# Mutating a minibinder against a Leuconostoc immunity protein

Target, an immunity protein from Leuconostoc: MRSAIKWYTGGQERGKAALELLTQLRQQVDGAEYVALQEILASYFKEIKTETGSIPLILSRMNLDISRVMINNHIVLPSDAQKTLKKLTELSQIRYGY

Starting minibinder: MSRAEYKRELRRIEELLRQTKELIERVRNSPESGSELYKQALKQLELNYRILERRYEEVARAYERA

The predicted pose of the binder on its target:
């Protein structure tokens, strides 16, 4: 149960939630070892902020890119960042109006 | 959404499924497959794959009715 939850139907609300989670994730991976990851996160933040298209597919593409960057740069996420990334990935499945 | 838009969405999902599965297989076949890095990456890739499969089914049903 969330005391201050604000959700709503529509692509704008999904995009806004994605940007909030991205901001949180970027704060959670603040260190020199995360530079390559930070670059990807900044790029997707910009794409989601300026894009009106298919947010769920952008998020899925982002998950793939993040996973690839983690592997290629040997990045292990702290547990709070893992949870935030999971929420970001699952955002594409949240049904409107429920 | 028009039939053309649904069809385009299906092709995009198919490509993402292909790329995600390819990376999953690369990770699973790696000598490092038991490492924390690979466990984290695999967990997220498998989640993404299931989400894409579900979305594919959803869009395919919508395309059928369009």
């Amino acid at each position: 149960m969330r005391s201050a939850i604000k959700w709503y139907t529509g692509g704008q609300e999904r995009g806004k939630a994605a940007l909030e989670l991205l901001t949180q994730l970027r704060q959670q991976v603040d260190g020199a070892e995360y530079v390559a990851l930070q670059e990807i996160l900044a790029s997707y933040f910009k794409e989601i902020k300026t894009e009106t298209g298919s947010i769920p597919l952008i998020l899925s593409r982002m998950n793939l890119d993040i996973s690839r960057v983690m592997i290629n740069n040997h990045i292990v996420l702290p547990s709070d960042a893992q949870k935030t990334l999971k929420k970001l990935t699952e955002l594409s499945q949240i049904r409107y109006g429920y | 959404m028009s039939r053309a838009e649904y069809k385009r969405e299906l092709r995009r999902i198919e490509e993402l499924l292909r790329q995600t599965k390819e990376l999953i297989e690369r990770v699973r076949n790696s000598p490092e497959s038991g490492s924390e890095l690979y466990k984290q990456a695999l967990k997220q890739l498998e989640l993404n794959y299931r989400i894409l499969e579900r979305r594919y089914e959803e869009v395919a049903r919508a395309y059928e009715r369009a």

All structures and binding outcomes here are computed predictions, and none was measured experimentally.

Round 1. L37I/Q44T/L47Y was strongly disfavored by the calculation relative to the starting design, which remained the template. All three mutations lay in the binder's second helix. L37 had rested against target M70, I71 and H74, whereas I37 met V76 instead. T44 lost the glutamine's contact with target L85 and its hydrogen bond to T89, while Y47 shifted from T89 to Q93. Threonine was probably too short to replace glutamine here.

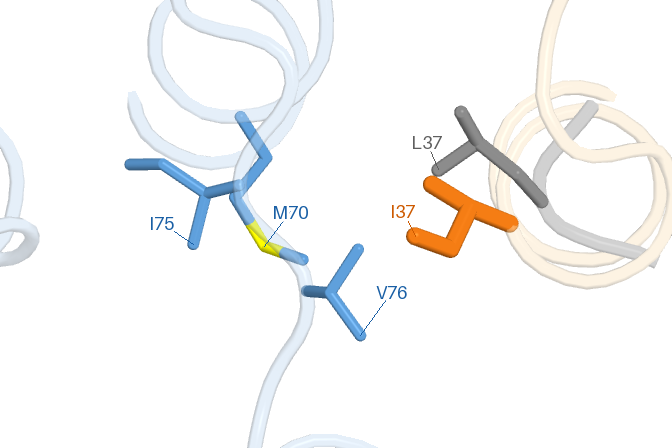
L37I near target M70, I75 and V76, with the old binder laid onto the new pose, the old side chain gray, the new one orange and target residues blue. Here and below, any dashes link polar atoms that lie close in one sampled model; a bond that most other predictions lack is treated as absent in the text.

Round 2. L23E/L37T/N48Y ranked about level with the template, which was kept. In the first helix, E23 exchanged leucine's contacts with target L64, R68 and I71 for a salt bridge to R68. T37 hydrogen-bonded to the target's loop backbone at H74 and I75. Y48 kept a hydrogen bond to target S60, lost that to N63, and reached L64, T89 and S92. Gains and losses may have balanced.

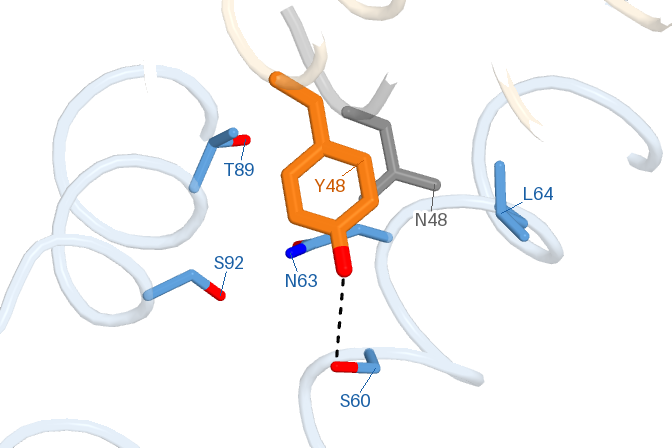
N48Y with target S60, N63, L64, T89 and S92.

Round 3. With Q44K/L45I, the modelled interface deteriorated sharply. K44 only grazed target L85 and made no hydrogen bond to T89, although I45 preserved the contact with target S67. Binder L37 also slipped off target M70 and I71. A charged amine may have been a poor neighbor for the nonpolar L85.

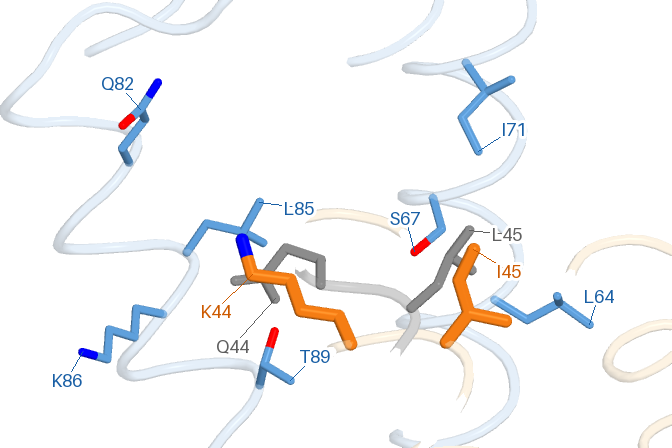
Q44K and L45I with target S67, L85, T89 and nearby residues.

Round 4. L16A/T20I/E36K ranked far lower than the template. In the first helix, A16 gave up leucine's contact with target R61, while I20 fitted more closely against target L64. K36 lost a faint contact with target V76. Binder E9 and I13 both left target L57, suggesting that this end of the helix had loosened.

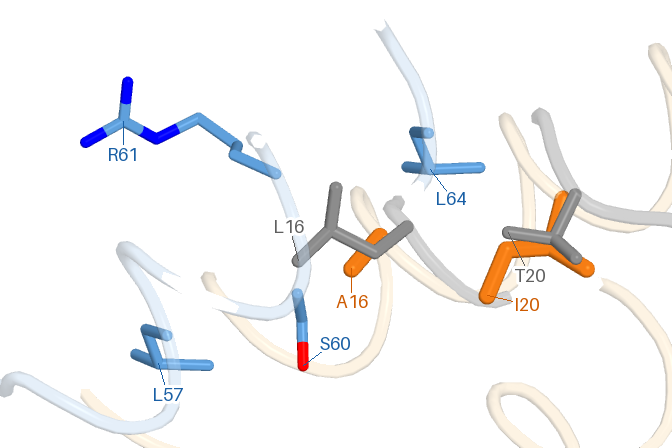
L16A and T20I with target L57, S60, R61 and L64.

Round 5. The calculation heavily disfavored Q44S/L47Y/N48F. The small S44 had no lasting contact with the target, while Y47 lay against target T89 as leucine had. F48 covered target S60, N63 and L64 but could not reproduce asparagine's side-chain hydrogen bonds. Those polar groups may have been covered without being given a partner.

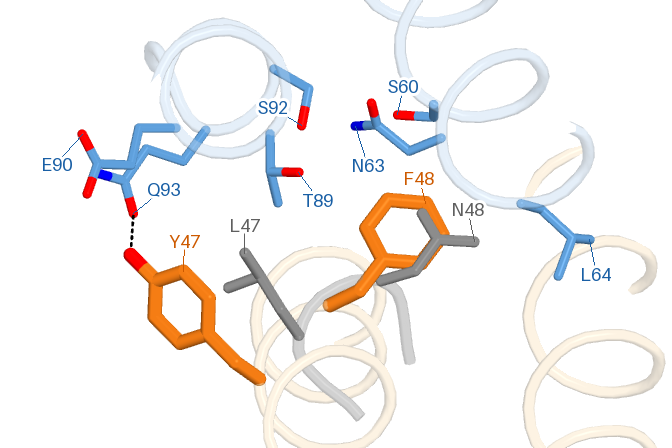
N48F and L47Y with target S60, N63, L64, T89 and nearby residues.

Round 6. E36A/R54L ranked lower. In the second helix, A36 dropped the marginal contact with target V76, and L54 merely brushed target Q93, to which arginine had hydrogen-bonded. Leucine has no side-chain donor, so the missing bond was a plausible cost, though the two mutations were not separated.

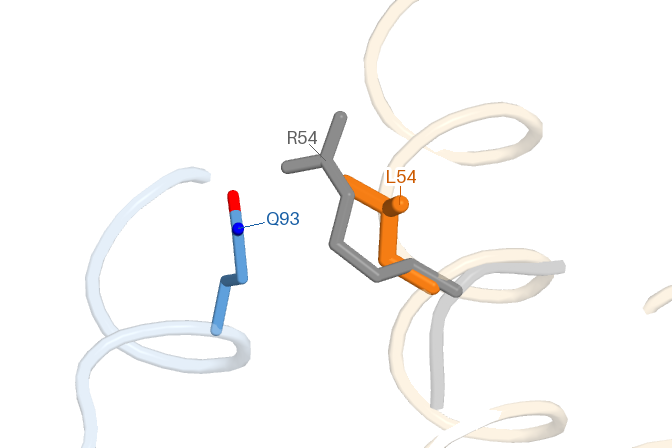
R54L with target Q93.

Round 7. R26M/L47G made the modelled interface deteriorate severely. M26 lost arginine's hydrogen bond to target N72 and scarcely reached I71. G47 left no side chain to cover target T89. Glycine also tends to destabilize helices, which may have compounded these losses.

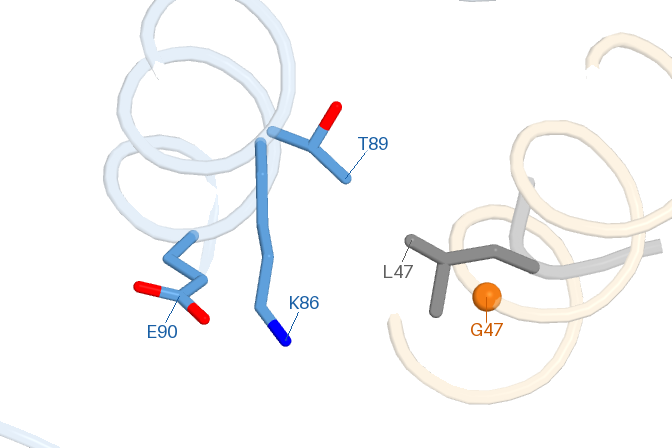
L47G with target K86, T89 and E90.

Round 8. I13Y/L45H/I51N was disfavored by the calculation. Y13 and H45 kept their respective contacts with target L57 and S67 and added hydrogen bonds to them. N51, however, retained only Q93 of the target patch T89, S92 and Q93 that isoleucine had covered. The new polar bonds apparently did not repay the lost packing.

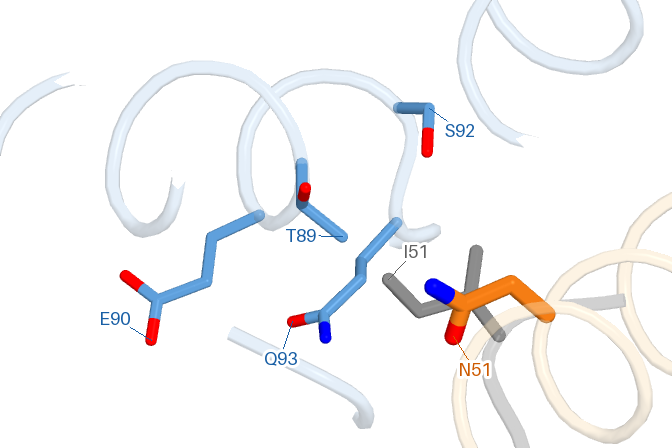
I51N with target T89, E90, S92 and Q93.

Round 9. L23E/Y38K left the ranking essentially unchanged, and the starting design stayed as the template. E23 again formed a salt bridge with target R68 while still lying along L64. K38 abandoned tyrosine's contact with target I71. The charge pair may have offset that loss, or both mutations may have mattered little.

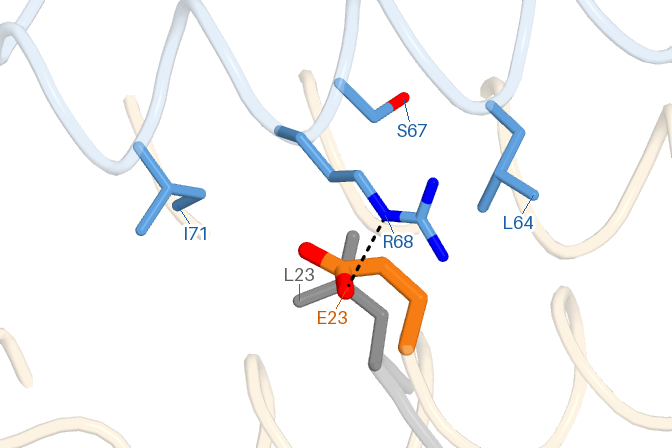
L23E with target L64, S67, R68 and I71.

Round 10. V27F/L45R/R54K ranked far lower. In the template, V27 had touched target I71, L45 had touched S67, and R54 had hydrogen-bonded to Q93. The mutant could not be placed reliably, so its contacts offered no explanation. Crowding by the larger phenylalanine or arginine was one possibility.

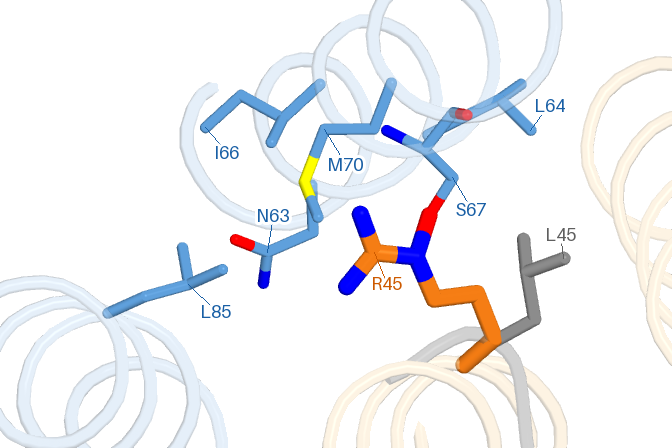
L45R with target N63, L64, S67, M70 and nearby residues.

Round 11. Q19N/L52F was strongly disfavored. It shortened the first-helix side chain lying on target L64 and enlarged the second-helix one lying on target S60. The predicted arrangement of the complex was again too uncertain to show which mutation mattered.

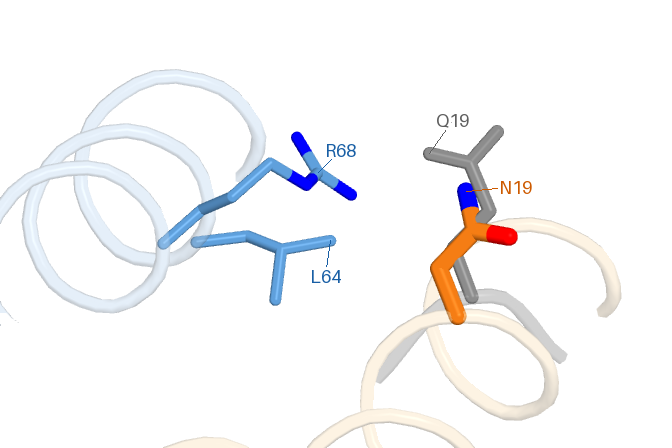
Q19N with target L64 and R68.

Round 12. The modelled interface deteriorated greatly with L16D/L45M. D16 made only glancing contact with target S60, R61 and L64, and no salt bridge appeared despite the nearby arginine. M45 extended from target S67 to I71, but binder L37 lost M70 and I71. A short, charged side chain seemed a poor substitute for L16.

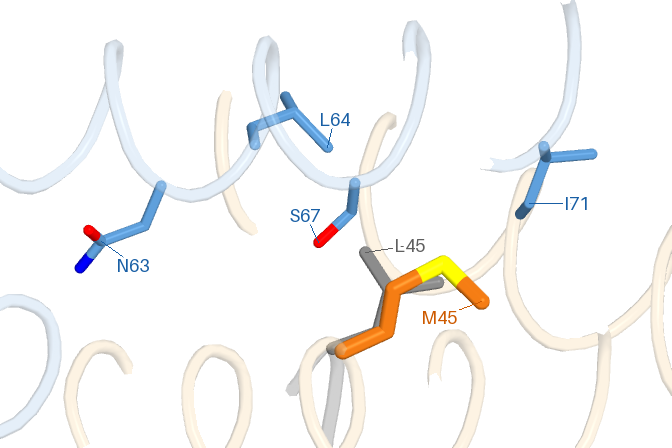
L45M with target N63, L64, S67 and I71.

Round 13. L16K/L37I/R54T fell far lower in the ranking. It replaced the residues that had met target R61, the M70 and I71 patch, and Q93, respectively. Repulsion between binder K16 and target R61 was conceivable, but no dependable model of the complex emerged to support it.

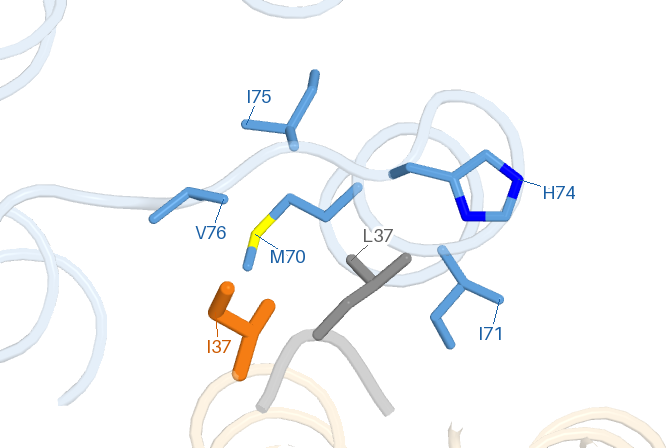
L37I with target M70, I71, H74, I75 and V76.

Round 14. L16M/L45F was also heavily disfavored by the calculation. M16 moved from target R61 to S60, and F45 reached I71 as well as S67. Meanwhile binder I13, L23 and L37 lost target L57, I71 and M70, respectively. Both replacements were hydrophobic, so shape probably mattered as well as nonpolar character.

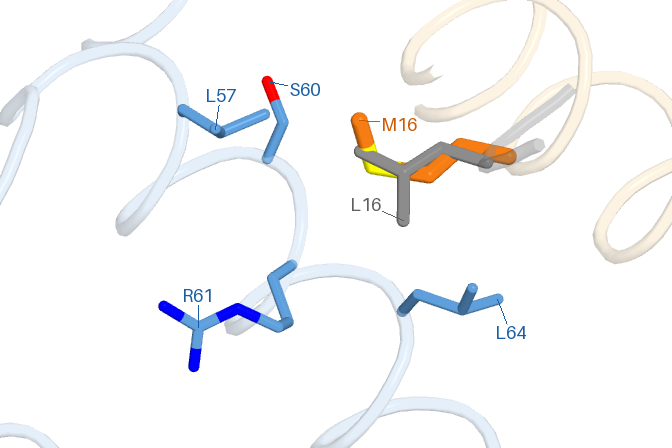
L16M with target L57, S60, R61 and L64.

Round 15. L23Q/N48L/I51N ranked lower than the template. Q23 held only target L64 and, being neutral, could not form a salt bridge with R68. L48 still covered target S60 and N63 but without asparagine's hydrogen bonds. N51 bonded to the backbone of target T89 yet covered less surface than isoleucine. Any of these changes could have contributed.

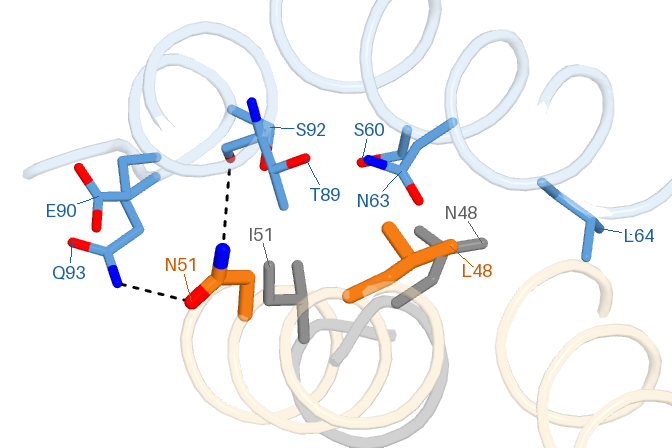
N48L and I51N with target S60, N63, T89, Q93 and nearby residues.

Round 16. With E36D/L47Y/R54M, the modelled interface deteriorated markedly. Neither D36 nor M54 stayed in contact with the target, so the hydrogen bond to target Q93 disappeared. Y47 remained on target T89. Rounds 1, 5 and 16 all carried L47Y and all fared badly, but always alongside other mutations that removed contacts.

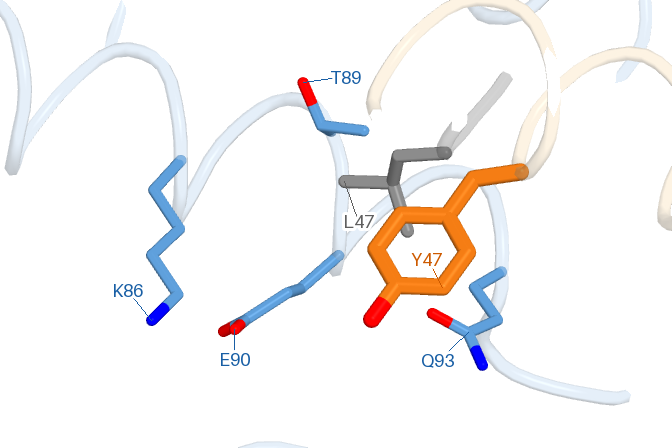
L47Y with target K86, T89, E90 and Q93.

Round 17. L23E/Q44M was favored by the calculation and became the new template. E23 lay against target L64 and R68 and formed its salt bridge. M44 gave up the hydrogen bond to target T89 but kept the contact with L85, and its backbone hydrogen-bonded to target N63. A long, uncharged side chain plausibly suited L85 better than threonine, serine or lysine had. Since designs with L23E had previously only tied, methionine may have made the difference, although it was not tested alone.

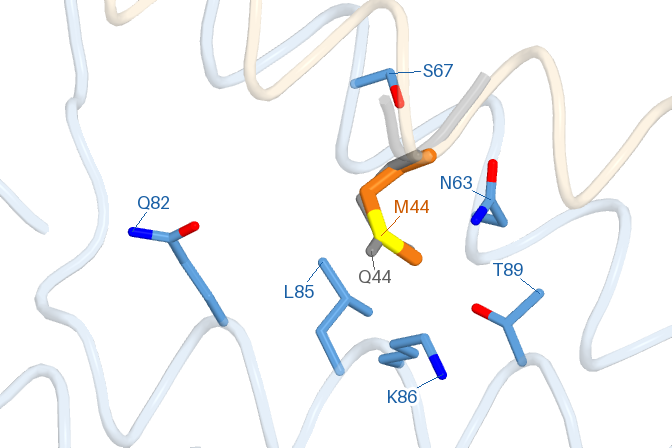
Q44M with target N63, L85, T89 and nearby residues.

Round 18. L16Y/L52F ranked far lower than the new template. Y16 kept the contacts with target L57 and R61, and F52 added target S92 to S60. However, binder I13 left target L57, and the hydrogen bonds from binder E9 to target S54 and binder M44 to target N63 vanished. The larger rings may have pushed neighboring residues out of position.

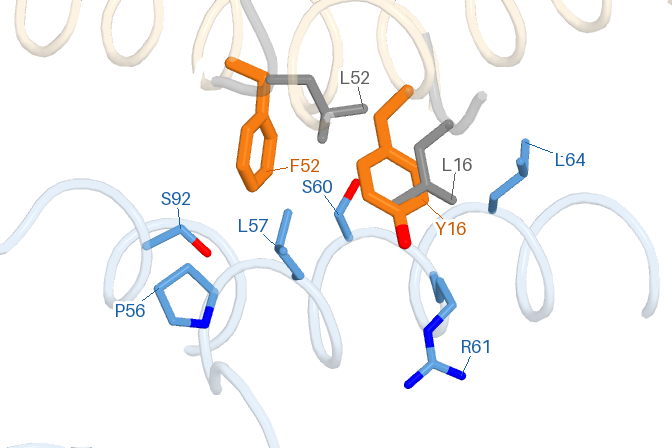
L16Y and L52F with target L57, S60, R61, S92 and nearby residues.

Round 19. The modelled interface improved with R8A/R12E/E58R, which was carried forward. In the first helix, neither R8 nor A8 consistently touched the target, and E12 rested on target L57 as arginine had. In the second, R58 lost glutamate's contact with target Y96 and only skimmed R95. These contacts did not explain the gain. Removing positive charge from the helix facing target R61 may have helped.

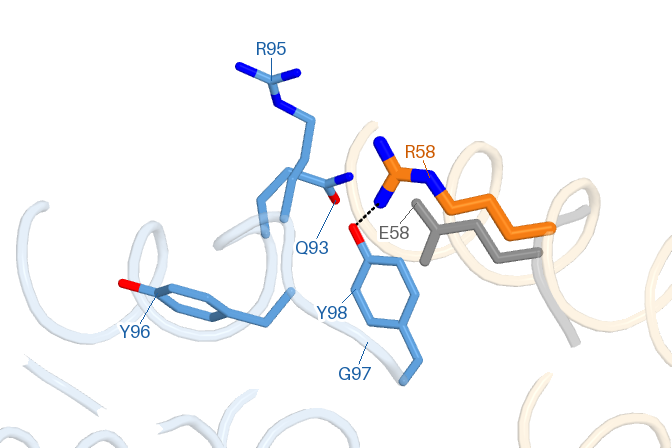
E58R with target Q93, R95, Y96, G97 and Y98.

The best design carried R8A/R12E/L23E/Q44M/E58R. It ranked far higher than the starting design, and its interface was predicted with confidence.

Final minibinder: MSRAEYKAELREIEELLRQTKEEIERVRNSPESGSELYKQALKMLELNYRILERRYERVARAYERA

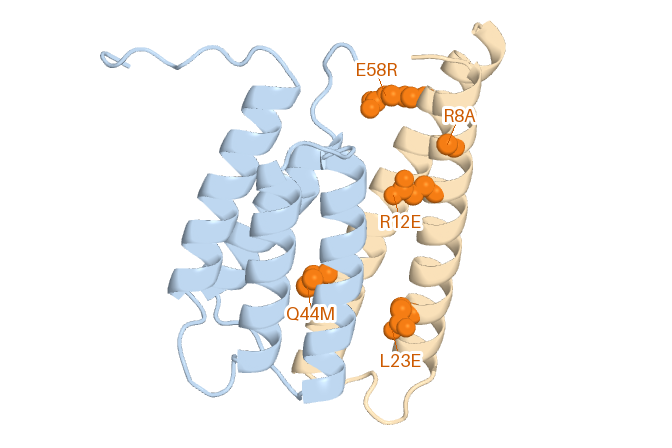
The final complex, with the target pale blue, the binder pale orange and side chains that differ from the start shown as orange spheres.

The predictions favored a binder whose two helices laid well-fitted nonpolar side chains along the target. In the first helix, I13 covered target L57 and L16 met R61. In the second, L37, Y38 and A41 gathered around target I71, while L45, L47, I51 and L52 covered target S67, T89, Q93 and S60, respectively. Position 44, beside target L85, did best with a long, uncharged side chain.

Polar residues were favored where they had partners: E23 with target R68, Q19 bonding to the same arginine, Q40 with the backbone of target L77, and N48 with target S60. The calculation also preferred a first helix with less positive charge, although that effect was never isolated.

Designs were disfavored when they replaced L16, L45 or L47, put a short or charged residue at 44, left position 48 unable to hydrogen-bond, or introduced asparagine at 51 or phenylalanine at 52. Replacing R54 also accompanied lower rankings, though its bond to target Q93 was absent from the final model. Because mutations always came in groups, these cautions apply most firmly to the combinations tried.